# Side-chain replacements in a nanobody against PTS sugar transporter subunit IIB

The target is PTS sugar transporter subunit IIB from Priestia megaterium.

Target sequence: MIRIGLFNGGSMSDLMLLEKMGKYARENGVEAEIRGYAISEIENEVENIDVALLAPQLKFEMSSAQPLCIAKGVSMEVISAIDYRKMDGKKVLDDAIKLANTPTD

Starting nanobody, numbered sequentially along the chain: QVKLQQSGGGLVQPGGSLRLSCAASESISGIYEMGWYRQAPGNQRELVATINNGGITNYADSVKGRFTISRDNAKNTVYLQMNNLEPGDTAVYYCNLFWYRGPTEITTYWGQGTQVTVSS

In silico complex, binder last:
Amino acid sequence: MIRIGLFNGGSMSDLMLLEKMGKYARENGVEAEIRGYAISEIENEVENIDVALLAPQLKFEMSSAQPLCIAKGVSMEVISAIDYRKMDGKKVLDDAIKLANTPTD
Amino acid sequence: QVKLQQSGGGLVQPGGSLRLSCAASESISGIYEMGWYRQAPGNQRELVATINNGGITNYADSVKGRFTISRDNAKNTVYLQMNNLEPGDTAVYYCNLFWYRGPTEITTYWGQGTQVTVSS
Repeated sequence: MIRIGLFNGGSMSDLMLLEKMGKYARENGVEAEIRGYAISEIENEVENIDVALLAPQLKFEMSSAQPLCIAKGVSMEVISAIDYRKMDGKKVLDDAIKLANTPTD
Repeated sequence: QVKLQQSGGGLVQPGGSLRLSCAASESISGIYEMGWYRQAPGNQRELVATINNGGITNYADSVKGRFTISRDNAKNTVYLQMNNLEPGDTAVYYCNLFWYRGPTEITTYWGQGTQVTVSS
């Protein structure tokens, strides 16, 4: 089970991306929990995830958010603006799995 | 965390029948879809049949008319009745749960897999 947190303000785009990631996980035999959070929840929720993804509009939060994730052994990455705009659930999920299997920065 | 426990499967002759079962460790409520996927050696996992929370079913073209998916909510169990089995149905069959636990939460679960072998 991979637990993926997508951090944003709960936009329609986030909901669509979460669903596309979930459908791709199903198609590829991946057992996954994919959950959206507000960025303000990160300190309390970092223990409940294996990898953190920031929506591109929150890229300036990376400097304050990433240390909280590293302290708990959770990798964090900003989703590319192109992948986010295209709702590329496959690419975003594949990158998240790769990040979860990589030592933290 | 939901566990999906599969049972059934085995060896049958062409034209035979099998019934697969998949029991969830807890009641599943809300918006969800459960189904059966299969994977033969060297192939990608493919959809066989699904049933959603409203009882709406969907089947792959290769199995329609031969396979029936059903659900027993009292036992948290889905069944796949497989009739007129063919050698091409030989695969590992996986139960899947796709669960919308809220507007911002999607969880996928898999059963352990059940081997079905159809041989002459």

Every structure and binding outcome here comes from prediction, and none has been measured.

1. What does Y to W at position 109 do to predicted affinity? In the binder's CDR3 loop, Y109 rests against target M1. The replacement lowers predicted affinity sharply, so the starting design remains the parent, the best design so far. The mutant has no reliable placement on the target, perhaps because the larger ring does not fit.

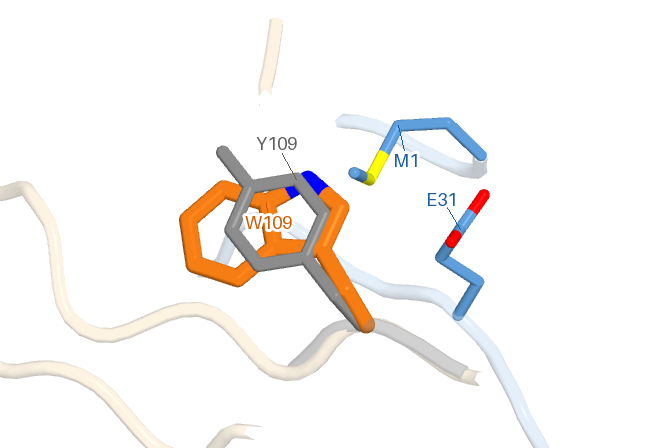
Y to W at position 109, laid onto the parent's pose near target M1 and E31, with the old side chain gray, the new one orange and target residues blue. These views use one predicted model apiece and draw its polar contacts as dashes; only those that persist from model to model count as bonds in the text.

2. Binder T108 hydrogen bonds to the backbone of target V30 and A32, and also pairs main chains with A32. Does T to D at position 108 make a better binder than the parent? No, it is predicted to bind far worse. No convincing complex forms, possibly because aspartate brings a negative charge close to backbone oxygens.

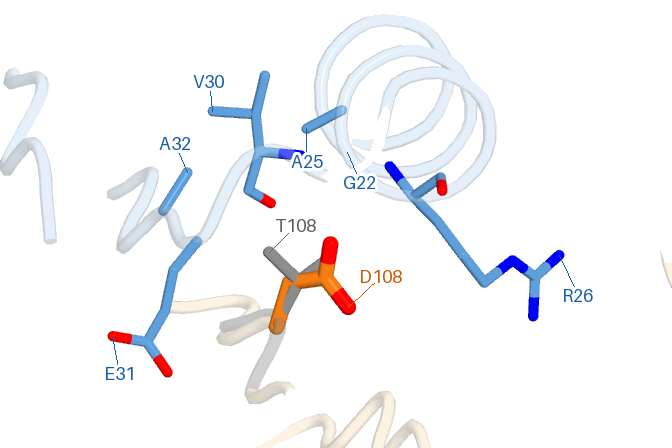
T to D at position 108, overlaid on the parent's pose near target V30, E31 and A32.

3. Binder F98 lies against G22, K23 and R26 on a target helix. Does F to I at position 98 tighten or loosen the modelled complex? It loosens it greatly, leaving the binding position uncertain. A flat ring can probably cover the helix surface at glycine in a way that shorter, branched isoleucine cannot.

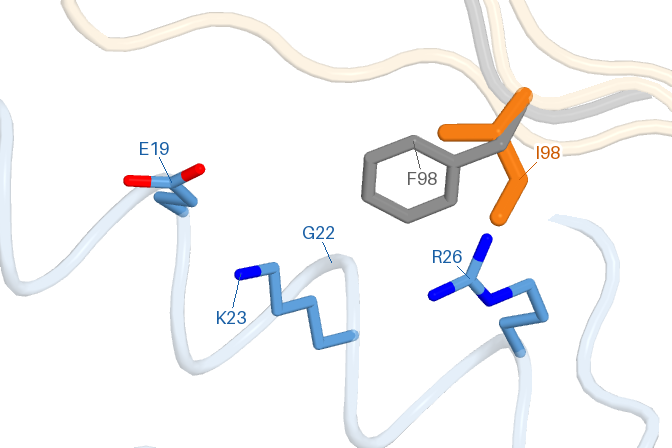
F to I at position 98, overlaid on the parent's pose near target G22, K23 and R26.

4. Binder R101 forms a salt bridge with target E33. What does R to Y at position 101 do to affinity? Predicted affinity falls steeply, and the mutant finds no dependable fit. The likely cost is the positive charge, which tyrosine cannot offer to the glutamate.

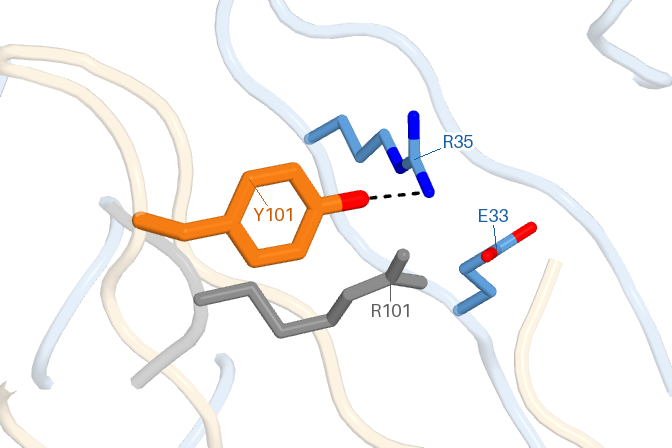
R to Y at position 101, with target E33 and R35.

5. Binder Y100 leans on target E19 and hydrogen bonds to it. Is the mutant with Y to F at position 100 a better binder than the parent? No, it is expected to be much worse, and its placement is unresolved. Phenylalanine lacks only the hydroxyl, which suggests that the hydrogen bond matters.

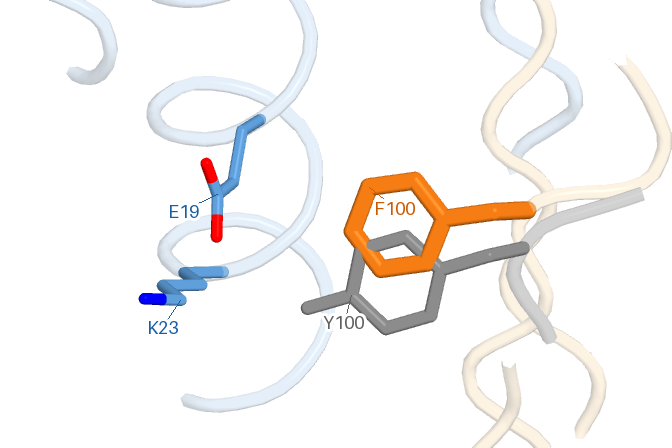
Y to F at position 100, with target E19 and K23.

6. The binder's own E33, in CDR1, makes a salt bridge with target R26. Does E to L at position 33 tighten or loosen the complex? In the model it loosens it severely, and no clear interface remains. Leucine presumably deprives the arginine of its charge partner.

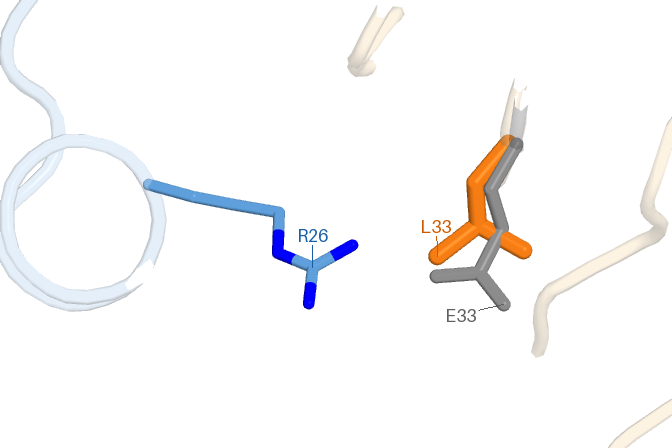
E to L at binder position 33, overlaid on the parent's pose near target R26.

7. Binder I106 nestles against target L18 and E19, while its backbone hydrogen bonds to that of target I34. How does I to M at position 106 change affinity? It lowers computed affinity by a wide margin, with no trustworthy docking. Isoleucine's branched shape favors an extended strand, and flexible methionine may hold that shape less well.

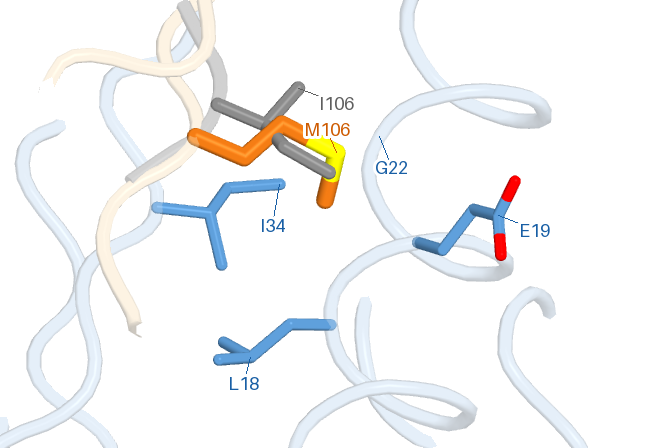
I to M at position 106, with target L18, E19, G22 and I34.

8. Binder T104 touches target G36, and their backbones share a hydrogen bond. Does T to A at position 104 improve on the parent? No, predicted binding is far weaker, and the mutant has no settled position. Alanine can still make a backbone bond, so the loss probably involves threonine's size or polarity.

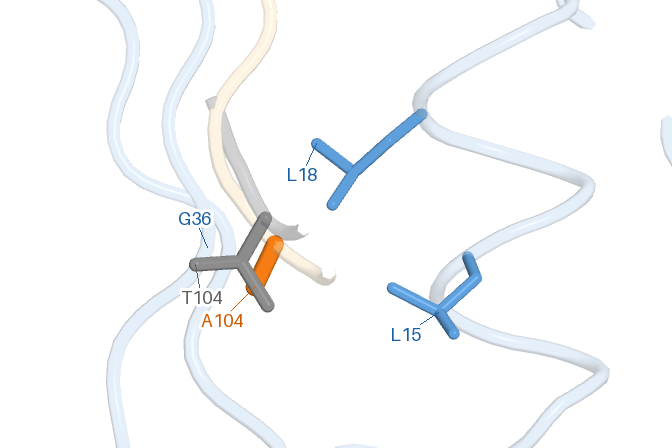
T to A at position 104, with target L15, L18 and G36.

9. Does T to D at position 104, at that same contact with target G36, tighten or loosen the modelled complex? It loosens it greatly, again without a reliable arrangement. Aspartate is polar and similar in size, but its charge may be unwelcome near the target's backbone and leucines.

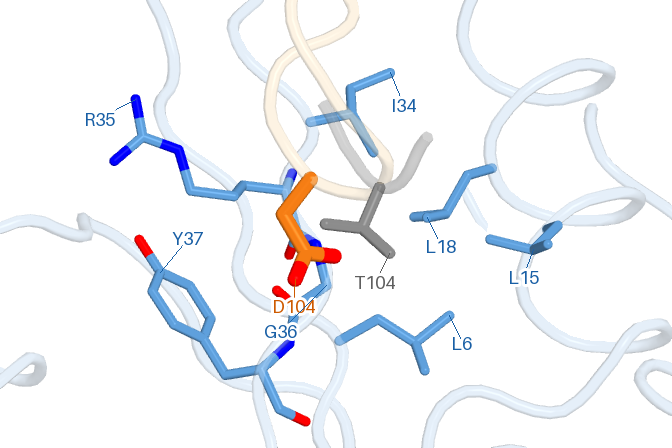
T to D at position 104, overlaid on the parent's pose near target L15, L18, R35 and G36.

10. What happens to affinity with I to H at position 106, where the parent contacts target L18, E19 and the I34 backbone? Predicted affinity drops heavily, and the interface is undefined. A polar ring seems a poor substitute beside leucine, and like methionine, histidine lacks isoleucine's branch near the backbone.

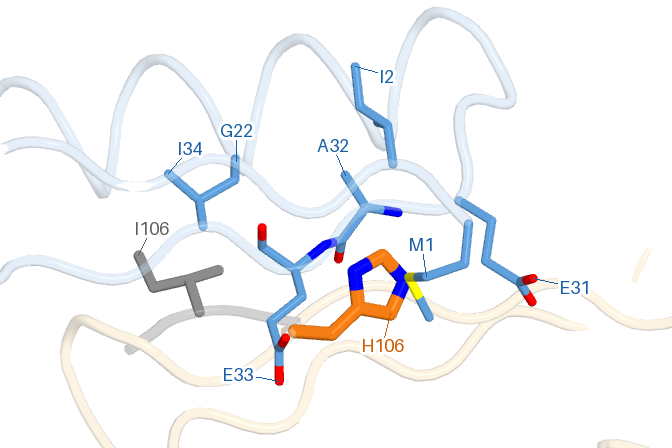
I to H at position 106, overlaid on the parent's pose near target G22, A32, E33 and I34.

11. Binder E105 lies against target R35, close to the like charge of target E33. Does E to P at position 105 give a better binder? No, it gives a far worse one in the prediction, with no credible binding mode. Proline removes the possible repulsion, but may distort the backbone between two residues that bond to the target's strand.

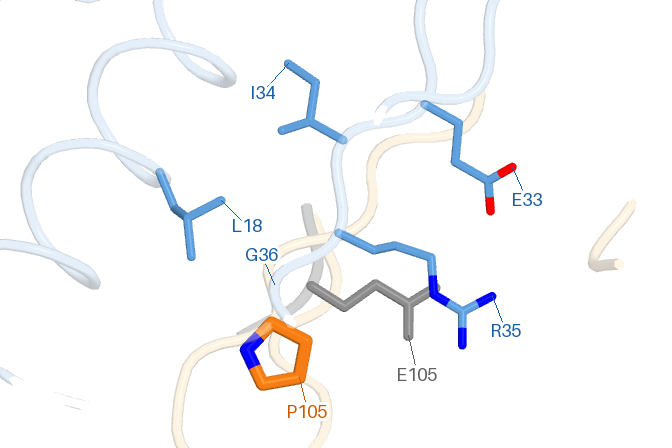
E to P at position 105, with target E33, I34, R35 and G36.

12. Does T to F at position 108 tighten or loosen the complex, given threonine's hydrogen bonds to the backbone of target V30 and A32? The modelled complex becomes much looser, so the starting design is still the parent. The mutant cannot be placed with any certainty. Taken with the aspartate result, this suggests a snug site suited to a small, uncharged side chain.

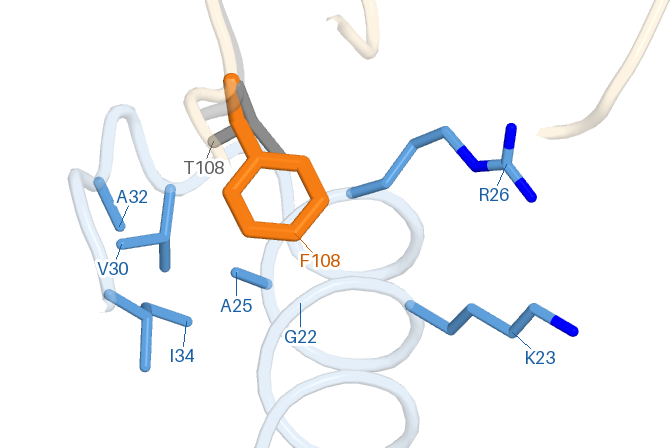
T to F at position 108, overlaid on the parent's pose near target A25, R26, V30 and A32.

13. Binder P103 only grazes target L15. What does P to R at position 103 do to affinity? It raises predicted affinity, and this mutant becomes the parent. R103 makes similarly faint contact with L15, but binder Y109 gains a hydrogen bond to target E33. The local contacts do not explain the gain, though removing proline may let the loop settle differently.

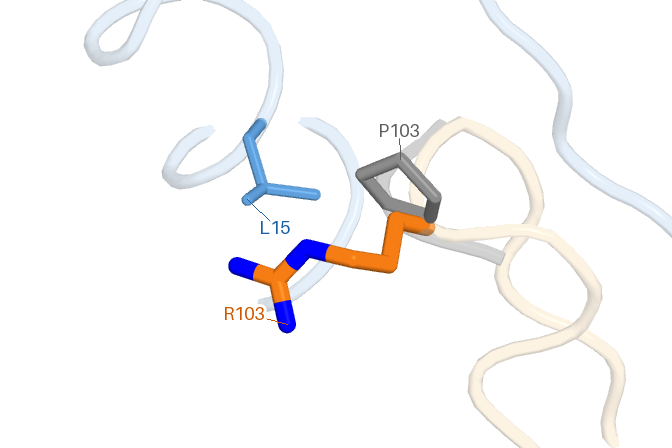
P to R at position 103, with target L15.

14. Is the mutant with Y to D at position 100, where tyrosine touches and hydrogen bonds to target E19, better than the new parent? No, it is predicted to bind far worse and is set aside. No dependable complex emerges. Aspartate probably repels E19 and, like phenylalanine, has no hydroxyl to offer it.

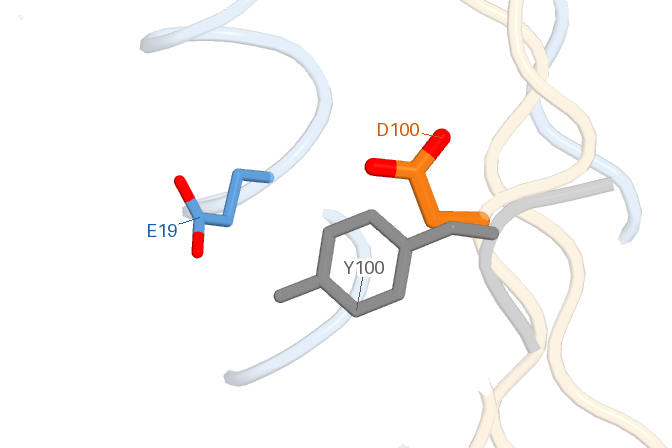
Y to D at position 100, with target E19.

15. In the current parent, T104 shares a backbone hydrogen bond with target G36. Does T to N at position 104 tighten or loosen the modelled complex? It tightens it, and N104 is carried forward with R103. Asparagine keeps that bond, adds another to the G36 backbone and sits against the residue. Its neutral amide may supply a hydrogen bond donor that alanine and aspartate lack, although those were tried before R103 was present.

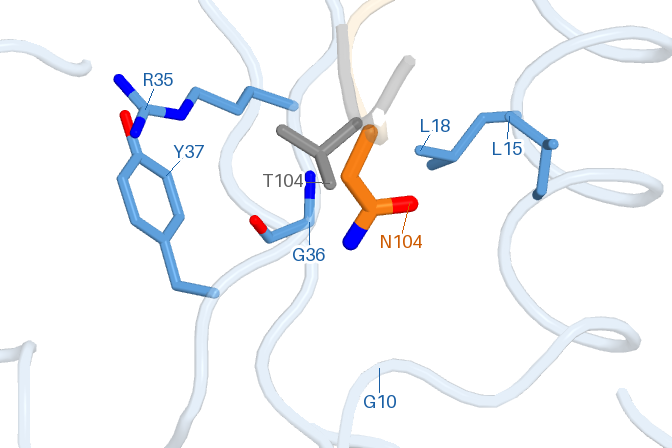
T to N at position 104, with target L15, L18, R35, G36 and Y37.

16. With R103 and N104 in place, what does F to I at position 98 do to affinity, replacing the ring that covers target G22, K23 and R26? It again lowers predicted affinity sharply, and the parent keeps F98. The binding position is once more uncertain. The same result in two backgrounds strengthens the inference that this surface needs a broad side chain.

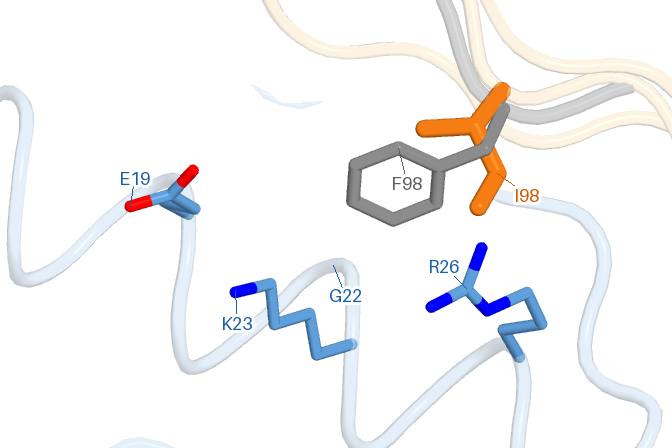
F to I at position 98, overlaid on the parent's pose near target E19, G22, K23 and R26.

17. Binder T107 rests against target E33. Does T to V at position 107 make a better binder than the parent? Yes, it is predicted to bind better, and V107 joins the parent. Valine keeps the E33 contact, while binder Q1 and Y109 lose touch with target M1. These contacts do not explain the gain, but swapping a hydroxyl for a methyl may favor the loop's strand shape.

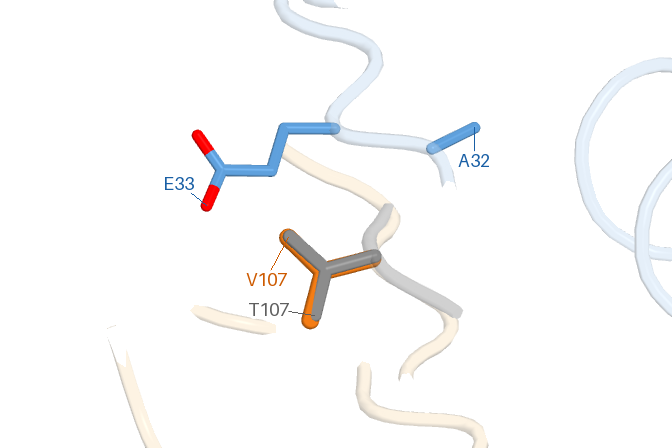
T to V at position 107, with target A32 and E33.

18. Binder Y109 now lies against target E33 and hydrogen bonds to it. Does Y to Q at position 109 tighten or loosen the modelled complex? It loosens it greatly, so Y109 stays. The mutant has no well-defined fit. Since tryptophan also fares badly, in an earlier parent, the site may need tyrosine's particular combination of ring and hydroxyl.

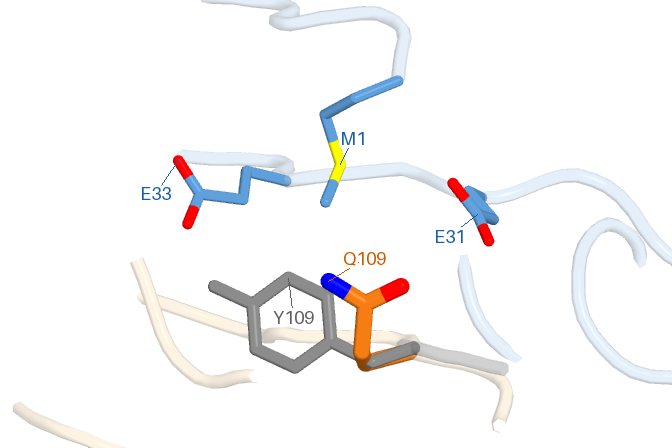
Y to Q at position 109, with target M1, E31 and E33.

The best design overall comes from mutant 17 and carries P to R at position 103, T to N at position 104 and T to V at position 107. It is predicted to bind far better than the starting nanobody, and its interface is modelled with confidence.

Final sequence: QVKLQQSGGGLVQPGGSLRLSCAASESISGIYEMGWYRQAPGNQRELVATINNGGITNYADSVKGRFTISRDNAKNTVYLQMNNLEPGDTAVYYCNLFWYRGRNEIVTYWGQGTQVTVSS

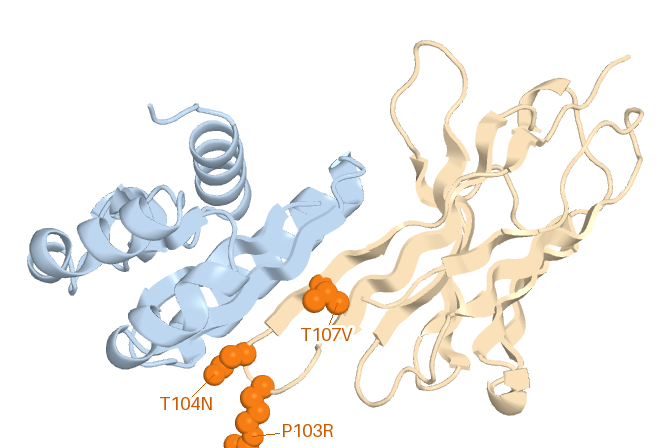
The whole final complex, with the target pale blue, the binder pale orange and the side chains that differ from the start as orange spheres.

So what does this target want from a binder? The predictions favor a CDR3 that runs alongside a target strand, with binder positions 104, 106 and 108 making backbone hydrogen bonds to target G36, I34 and A32. The preferred side chains are a neutral amide at 104, branched hydrophobic residues at 106 and 107, and small threonine at 108. The side-chain hydrogen bonds seen earlier for N104 and T108 are absent from the final model, so the backbone pairing is the more consistent feature. Arginine is favored over proline at 103, despite little direct contact.

Around this strand, the predictions favor aromatic rings and matched charges. Binder F98 covers the target helix, while the tyrosines at 100 and 109 hydrogen bond to target E19 and E33. Positive binder R101 pairs with target E33, and negative binder E33 pairs with target R26. Binder Y37, N96 and W110 also surround R26, though no mutant tests them.

The predictions argue against removing either salt bridge, giving up the ring at 98 or either of those two tyrosines, and placing aspartate at 100, 104 or 108. They also disfavor alanine at 104, proline at 105, methionine or histidine at 106, and a bulky ring at 108.